Swaps in an antibody Fv against a bacterial DUF309 domain-containing protein

Target sequence: MEPEFITPNSQRYSVRPFPAYRHLPFTNAHPFLDQDGHSYGEKLTPVDSFTTQNWHHCDEYLYSIDLFNHGFWWEAHERLKYVSIGAGRESEIGQFVQGLIQIAAALLKHFMQEETGASTLAELGAKRLQTFTGLYLGIDVDTLLAQLQDCLKTADAKYPQIHLVIS

Starting heavy and light chains, each numbered sequentially: VH: QVQLQQSGPGLVKPSGTLSLTCAVSGASITSSRFLSWVRQSPGRGLEWIGGIASNGRTFYSPSLKSRVTMSVDQPKNQFSLHLTSVTAADTAVYYCARKDDVSDYWGQGTLVTVSS VL: DIQLTQSPSSLSVSVGDRVTITCRASQAIFYELAWYQQKPGKAPKLLLYAEDIRASGVPSRFSGSGSGTDFTLTISSLQPEDFATYYCQHSSNYQFFGGGTKVEIK

A model of the two together, with the target as the first chain:
């Protein structure tokens, strides 16, 4: 089953190719741990620096947004973990990225029809993001949260996408 | 109310095969997210043996994968563990478990002793 | 492989104490961490999943936190029924447990 998005064919921010498959926990190969996983042998490390001034140069962040926008929610949240650590997990930026991780996980659970887990993670992620108004790290927070809420209302709702504002 | 009921012999000879079955009531086995076997040697910690995803794909602990087989019997709403070439080190309490979205269910435990 | 190291291996504590148990992952696993409670002769019971979300029926004195690789289970005020062994678990296709922490009466 393929997810349906609000805006098909969203803009790419990174040149890196997508993984060979979307990981669905408990169904297909673990991307990093299984020999037939799409990222077997790759080691993820925290990004060196991630700030409100340099986020648009962080390829791991930009690639994570591409992954998010194309339904690779497990892969997006996994890479965003290392962006969050790089920003400092307890920092304002690190907490915002943790909210994005929770939203990606919520969308993944919704796609897998795990609706109670999806609602729980979405609520936690939205609580983290709702203290940020306007644009933050290129993200229109109010738009993302509105799209998330609409997506979780029905089984056939279209999935959210993030359109980064780089200026 | 989901319940897991274990059955199988509690005594296995060395070099034999340990075989256990877990019967699921109150829900279809095909609606589970993940079905697992976990063991615990006397006075020791929990050791995950392996699991079966809803699509039948298996994931086995690397330390046991050469000796373990797990399967689902959908008509009987059961899943099973087979561990071959057992030794005294395999003496443990064995648990079956079912993971759903936000819920986790465990069998009652079966002590399996490997003894001549 | 992802390894989970729990500390301490045991705690001797009194009713009413604040109890803190740690779990360190060899790689970043963030919300993919669960906590279990096990009493002697019983199957493990899920306490927390997704690092800090309480399972149904779990009292609010149990809380979790984490920093991507370092995770904490806290019991804010220990009750008599909380003397047990606690395990962390990586919740993925491979569901490895930590070594356990026995919480016993002082």
């Amino acid at each position: 089953m393929e997810p349906e998005f609000i805006t098909p064919n969203s803009q790419r921010y990174s040149v890196r190719p997508f993984p060979a498959y979307r990981h669905l926990p408990f169904t297909n190969a673990h991307p990093f741990l299984d020999q037939d996983g799409h990222s077997y042998g790759e080691k993820l490390t925290p990004v060196d620096s991630f700030t409100t001034q340099n986020w648009h140069h962080c390829d791991e962040y930009l690639y994570s947004i591409d992954l998010f926008n194309h339904g690779f929610w497990w892969e997006a949240h996994e890479r965003l973990k290392y962006v969050s650590i790089g920003a400092g997990r307890e920092s304002e930026i690190g907490q915002f990225v943790q909210g994005l991780i929770q939203i990606a996980a919520a969308l993944l659970k919704h796609f897998m029809q795990e609706e109670t887990g999806a609602s729980t993670l979405a609520e936690l992620g939205a609580k983290r993001l709702q203290t940020f108004t306007g644009l933050y790290l290129g993200i229109d927070v109010d738009t993302l949260l509105a799209q998330l809420q609409d997506c979780l209302k029905t089984a056939d709702a279209k999935y959210p996408q993030i359109h980064l504002v780089i200026s | 109310q989901v319940q897991l009921q274990q059955s199988g012999p509690g005594l296995v000879k060395p070099s034999g095969t340990l075989s256990l079955t877990c019967a699921v009531s109150g829900a279809s086995i095909t609606s589970s997210r993940f079905l697992s076997w976990v063991r615990q040697s006397p006075g020791r910690g929990l050791e995950w043996i392996g699991g079966i995803a809803s699509n039948g794909r298996t994931f086995y602990s690397p330390s046991l994968k050469s000796r373990v087989t797990m399967s689902v019997d959908q008509p009987k709403n059961q899943f099973s563990l087979h561990l071959t070439s057992v030794t005294a080190a395999d003496t443990a309490v064995y648990y079956c478990a079912r993971k759903d979205d936000v819920s986790d269910y465990w069998g009652q435990g079966t002590l399996v002793t490997v003894s001549s | 492989d992802i390894q989970l190291t729990q500390s301490p291996s045991s705690l001797s504590v009194s009713v009413g104490d604040r109890v803190t148990i740690t779990c360190r992952a060899s790689q970043a696993i963030f919300y993919e961490l669960a906590w279990y409670q096990q009493k002697p002769g019983k199957a493990p019971k899920l306490l927390l999943y997704a690092e800090d979300i309480r399972a149904s029926g779990v009292p609010s004195r149990f809380s979790g936190s984490g920093s991507g690789t370092d995770f904490t289970l806290t019991i804010s005020s220990l009750q008599p029924e909380d003397f047990a062994t606690y395990y962390c678990q990586h919740s993925s296709n491979y569901q490895f447990f930590g070594g356990g922490t026995k919480v016993e009466i002082k």

Every structure and every effect on binding described here was computed, not measured in an experiment.

Step 1. Swapping heavy arginine 33 to aspartate and heavy serine 54 to alanine left predicted binding about unchanged. Arg33 had formed a salt bridge with target Glu114, whereas Asp33 put like charges together. Ala54 lost a faint contact with target Phe26. The tolerated charge reversal suggested that the bridge contributed little.

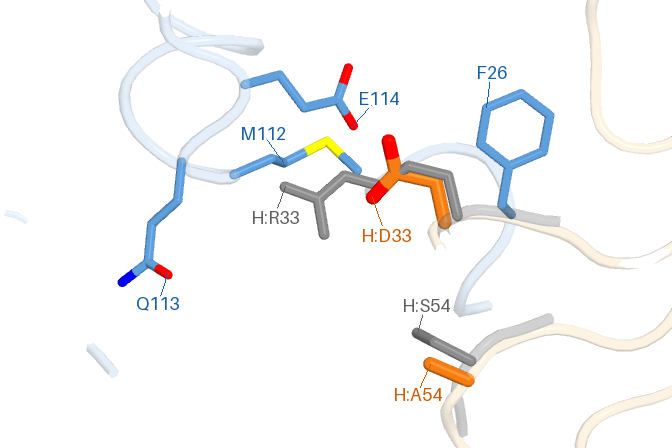
Heavy arginine 33 to aspartate and serine 54 to alanine near target Phe26 and Glu114, with old side chains gray, new ones orange and target residues blue. The close-ups each come from a single predicted structure, whose polar contacts are dashed; a bond that most other predictions lack is treated as absent in the text.

Step 2. With heavy valine 102 to tyrosine and light asparagine 93 to isoleucine in place, the binder was predicted to fall far short of the current lead, still the starting design. Asn93 had hydrogen-bonded to the backbone of target Phe26 and Asn28; isoleucine could only pack against Phe26 and His30. Tyr102 lay on target Gly117 instead of Thr116, and neighboring heavy Asp101 lost its bond to the Thr116 backbone. Either swap could have been responsible.

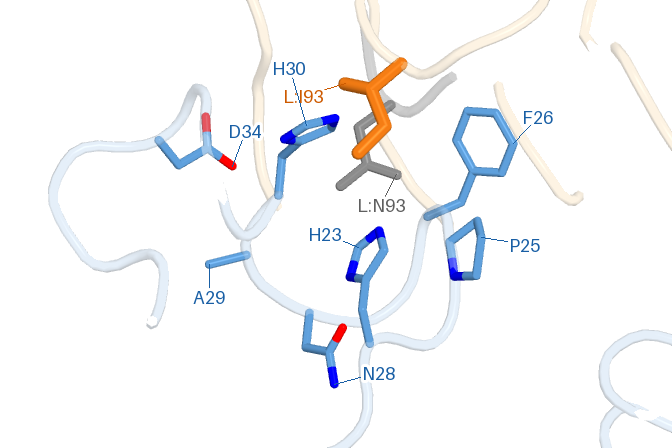
Light asparagine 93 to isoleucine near target Phe26, Asn28 and His30.

Step 3. The binder with heavy arginine 33 to lysine and light asparagine 93 to phenylalanine was expected to bind less avidly than the current lead. Lys33 kept the bridge to target Glu114, though near the like charge of Lys109. Phe93 rested against target His23, Phe26 and His30, but that packing apparently did not replace asparagine's hydrogen bonds.

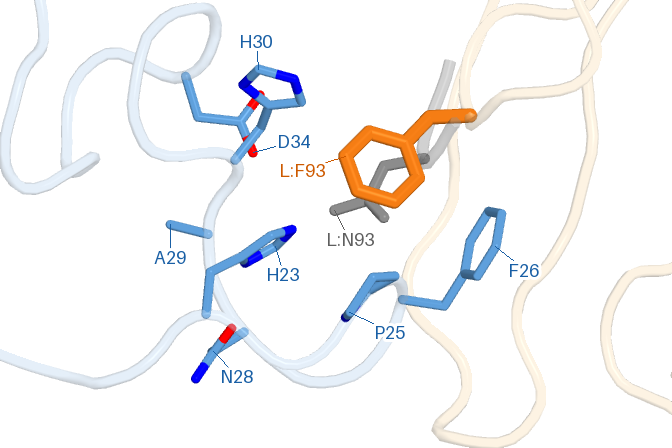
Light asparagine 93 to phenylalanine near target His23, Phe26 and His30.

Step 4. The binder carrying light phenylalanine 30 to isoleucine and light asparagine 93 to leucine showed a predicted loss of affinity against the current lead. Phe30 had covered target Lys81, Ser84, Ile85 and Ile101; the smaller isoleucine reached only Lys81. Leu93 again traded hydrogen bonds for packing. Each hydrophobic replacement of Asn93 had accompanied a loss, implicating its amide, although none was tested alone.

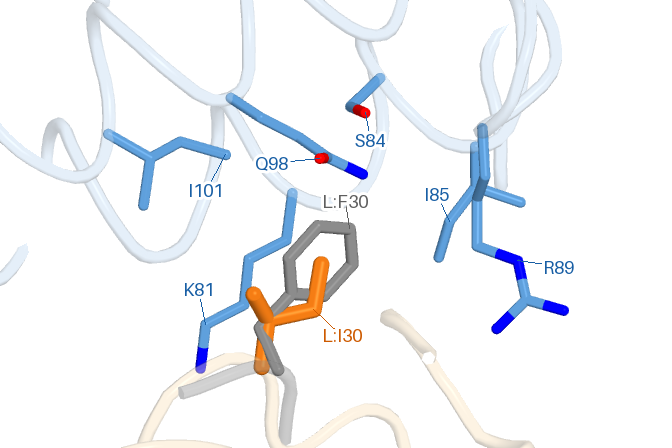
Light phenylalanine 30 to isoleucine near target Lys81, Ser84, Ile85 and Ile101.

Step 5. For the variant with heavy phenylalanine 34 to tyrosine and heavy alanine 53 to glycine, predicted affinity went up. Tyr34 kept an aromatic ring against target Phe26, Gly53 largely withdrew from it, and heavy Phe59 gained contact with it. Removing the methyl group may have let the rings settle together, though the hydroxyl could also have mattered. This became the current lead.

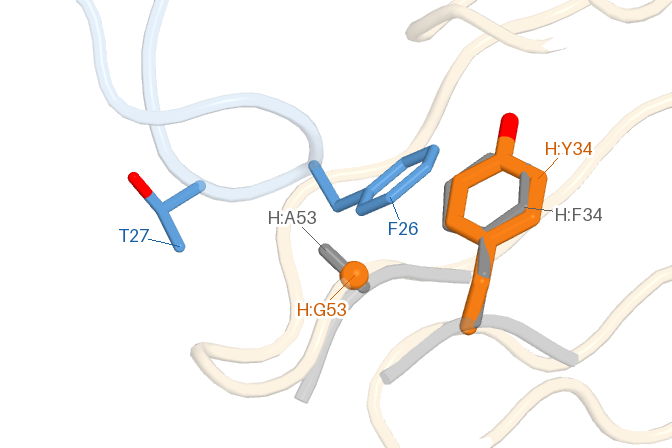
Heavy phenylalanine 34 to tyrosine and alanine 53 to glycine beside target Phe26 and Thr27.

Step 6. The next variant carried heavy valine 102 to arginine and light serine 91 to aspartate; modelled affinity decreased relative to the current lead. Arg102 still touched target Thr116, and Asp91 only grazed Phe26. However, heavy Asp101 lost its bond to the target Glu115 backbone, and heavy Lys99 left Phe26. A long, charged side chain at 102 may have unsettled heavy CDR3.

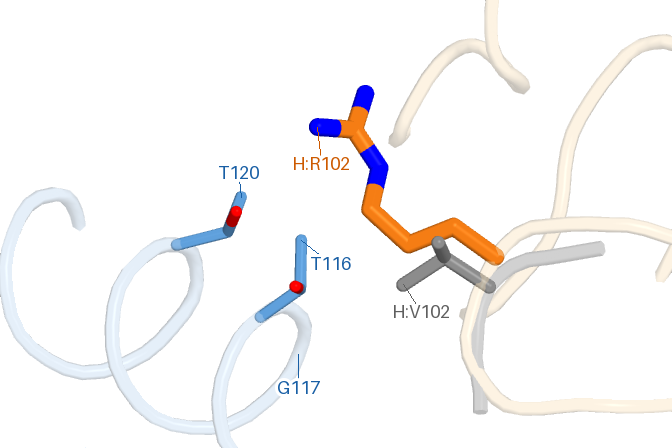
Heavy valine 102 to arginine near target Thr116, Gly117 and Thr120.

Step 7. Swapping heavy aspartate 101 to tyrosine and light tyrosine 31 to glutamine greatly weakened predicted binding. Despite lying near target Glu114, Asp101 had hydrogen-bonded to the backbone of Glu115, Thr116 and Gly117. A carboxylate suits the exposed amides at the start of a helix, and tyrosine kept none of those bonds. Gln31 also gave up a hydrogen bond to target Gln98 and packing against Ile101.

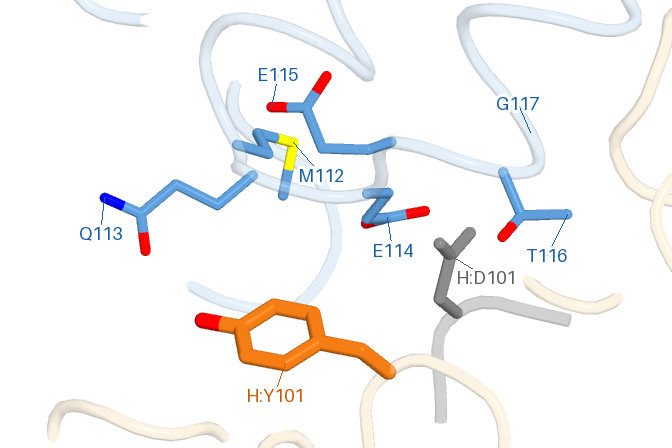
Heavy aspartate 101 to tyrosine near target Glu114, Glu115, Thr116 and Gly117.

Step 8. With heavy arginine 33 to threonine and heavy aspartate 104 to leucine in place, the binder roughly matched the current lead in the predictions. Thr33 made no lasting contact, so the bridge to target Glu114 again looked dispensable, though a new backbone bond between heavy Ser54 and target Phe26 may have compensated. Neither residue at 104 engaged the target.

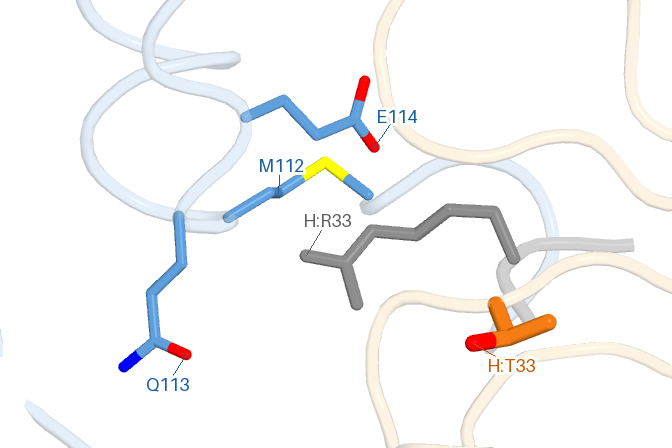
Heavy arginine 33 to threonine near target Met112, Gln113 and Glu114.

Step 9. The binder with light tyrosine 31 to glutamate and light serine 91 to aspartate was expected to bind about as avidly as the current lead. Glu31 let go of target Gln98, Ile101 and Gln102, while Asp91 merely brushed Phe26. Tolerance of both swaps pointed to the heavy-chain changes as the likelier causes of the losses in steps 6 and 7.

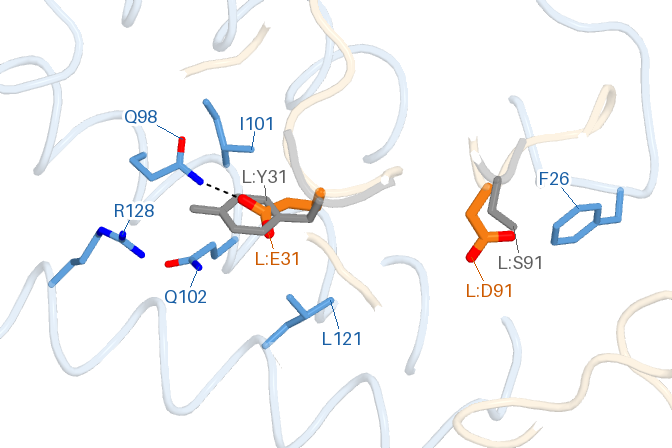
Light tyrosine 31 to glutamate and serine 91 to aspartate, with target Phe26, Gln98, Ile101 and Gln102.

Step 10. The binder carrying heavy arginine 57 to serine and light isoleucine 53 to methionine showed little change in computed affinity from the current lead. Ser57 exchanged a salt bridge with target Asp36 and packing on Asn28 and Ala29 for a hydrogen bond to the Thr27 backbone, perhaps an even trade. Met53 stayed against target Leu124 but left Thr120.

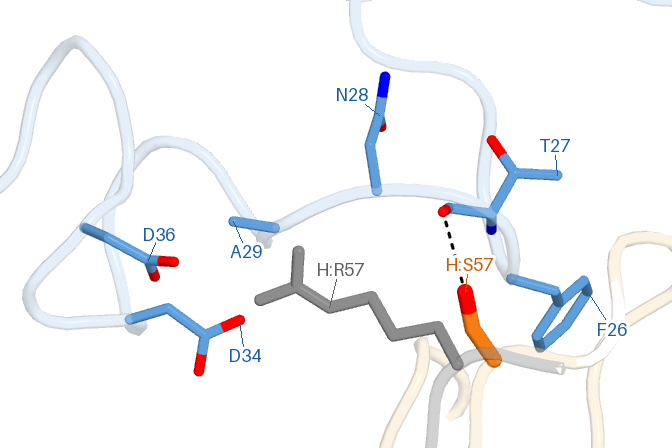
Heavy arginine 57 to serine near target Thr27, Asn28, Ala29 and Asp36.

Step 11. For the variant with light tyrosine 31 to phenylalanine and light serine 92 to aspartate, predicted affinity rose. Without its hydroxyl, the ring lost the bond to target Gln98 and lay against His77, Ile101, Ala105 and Leu121, a mostly nonpolar patch. Ser92 had made only glancing contacts, whereas Asp92 hydrogen-bonded to target His23 and Trp74, whose ring NH groups suit a carboxylate. Either swap could have helped, and the pair became part of the current lead.

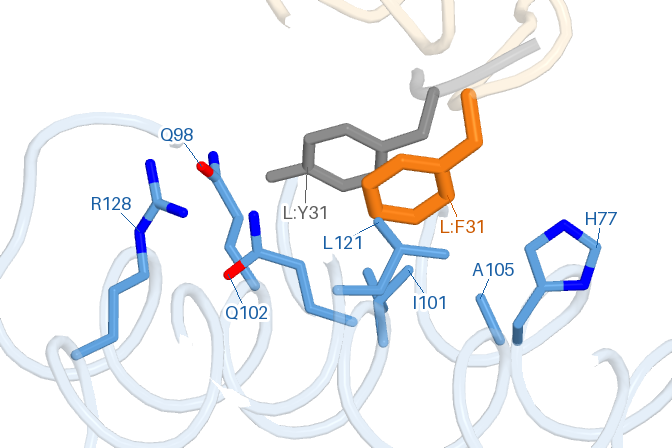
Light tyrosine 31 to phenylalanine near target His77, Gln98, Ile101, Ala105 and Leu121.

Step 12. This variant carried light isoleucine 29 to asparagine and light serine 91 to leucine; modelled affinity increased over the current lead. Ile29 had scarcely reached target Lys81. Asn29 hydrogen-bonded to target Glu78, made backbone bonds with His30 and Glu78, and packed against Phe32. The pose shifted, bringing light Phe31 against target Pro25, Trp74, Leu108, Lys109 and Met112. Asn29 seemed the likelier contributor, although Leu91, with no steady contact, could have acted indirectly. Both swaps were kept.

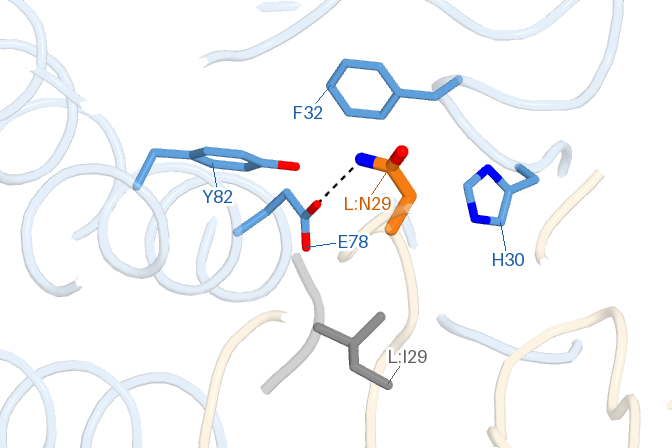
Light isoleucine 29 to asparagine near target His30, Phe32 and Glu78, with the old binder laid onto the new pose.

Step 13. Swapping light phenylalanine 31 to tyrosine and light aspartate 92 to serine left predicted binding much the same. This undid step 11, but in the shifted pose Tyr31 could hydrogen-bond to target Lys109 and Glu114. Those bonds may have offset the ones to target His23 and Trp74 that Ser92 could not keep.

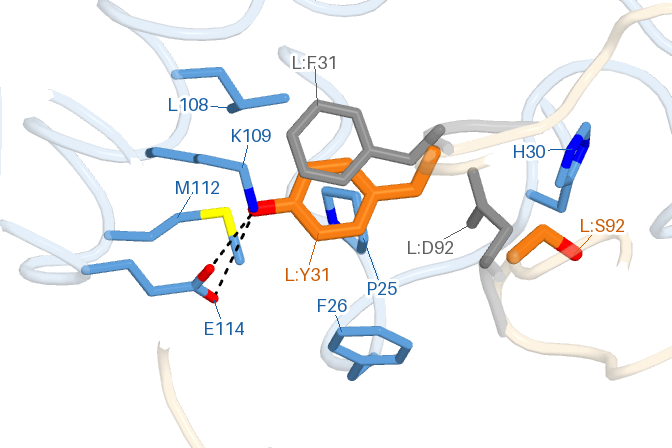
Light phenylalanine 31 to tyrosine and aspartate 92 to serine near target Phe26, His30, Lys109 and Glu114.

Step 14. With light phenylalanine 30 to methionine and light aspartate 92 to threonine in place, the binder was predicted to underperform the current lead. Met30 lost a backbone bond to target Lys81, Thr92 lost the bonds to His23 and Trp74, and light Asn29 lost a bond to Glu78. Unlike in step 13, little appeared to compensate.

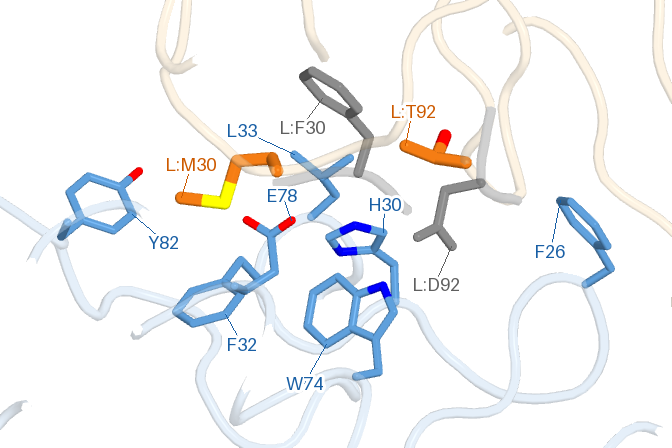
Light phenylalanine 30 to methionine and aspartate 92 to threonine near target His30, Leu33, Trp74, Glu78 and Tyr82.

Step 15. The binder with heavy tyrosine 34 to histidine and heavy glycine 53 to serine was expected to bind about as avidly as the current lead. His34 kept a ring against target Phe26, and Ser53 hydrogen-bonded to that residue's backbone, while heavy Asn55 lost its packing on Thr27. Glycine was therefore not the only small residue that fitted.

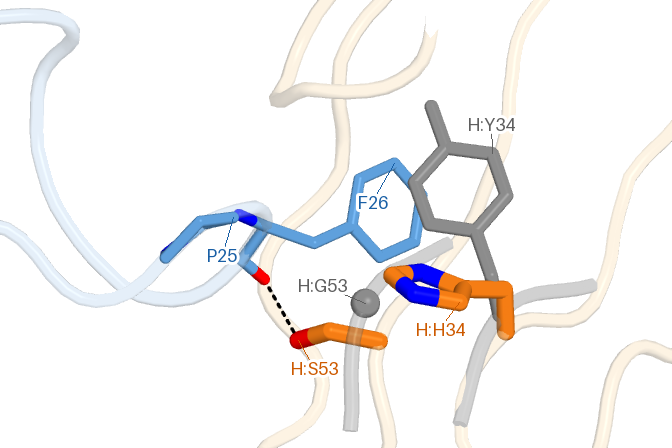
Heavy tyrosine 34 to histidine and glycine 53 to serine beside target Pro25 and Phe26.

The best design was the one from step 12, combining heavy Tyr34 and Gly53 with light Asn29, Phe31, Leu91 and Asp92. It was predicted to bind far better than the starting design, with a confidently modelled interface.

Final sequence: VH: QVQLQQSGPGLVKPSGTLSLTCAVSGASITSSRYLSWVRQSPGRGLEWIGGIGSNGRTFYSPSLKSRVTMSVDQPKNQFSLHLTSVTAADTAVYYCARKDDVSDYWGQGTLVTVSS VL: DIQLTQSPSSLSVSVGDRVTITCRASQANFFELAWYQQKPGKAPKLLLYAEDIRASGVPSRFSGSGSGTDFTLTISSLQPEDFATYYCQHLDNYQFFGGGTKVEIK

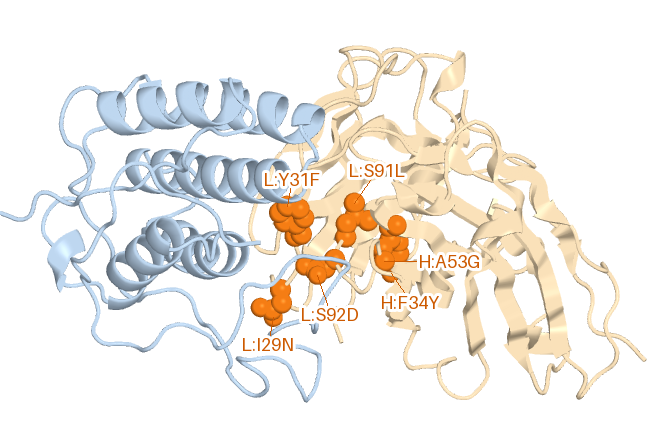
The final complex, with the target pale blue, the binder pale orange and side chains changed from the start as orange spheres.

The predictions favored short polar side chains that bonded to the target's backbone: heavy Asp101 at target Glu115 to Gly117, and light Asn93 at Phe26 and Asn28. They also favored light Asn29 at target Glu78 and light Asp92 at His23 and Trp74, although serine served at 92 alongside light Tyr31. Target Phe26 was best met by a ring at heavy 34 and a small residue at heavy 53, and the patch around target Leu108 and Met112 by an aromatic at light 31.

The predictions argued against hydrophobic replacements of light Asn93, bulky ones of heavy Asp101 or Val102, and removal of the light Phe30 ring, while the salt bridges from heavy Arg33 and Arg57 appeared optional. Because every swap was tested in a pair, these preferences remained inferences.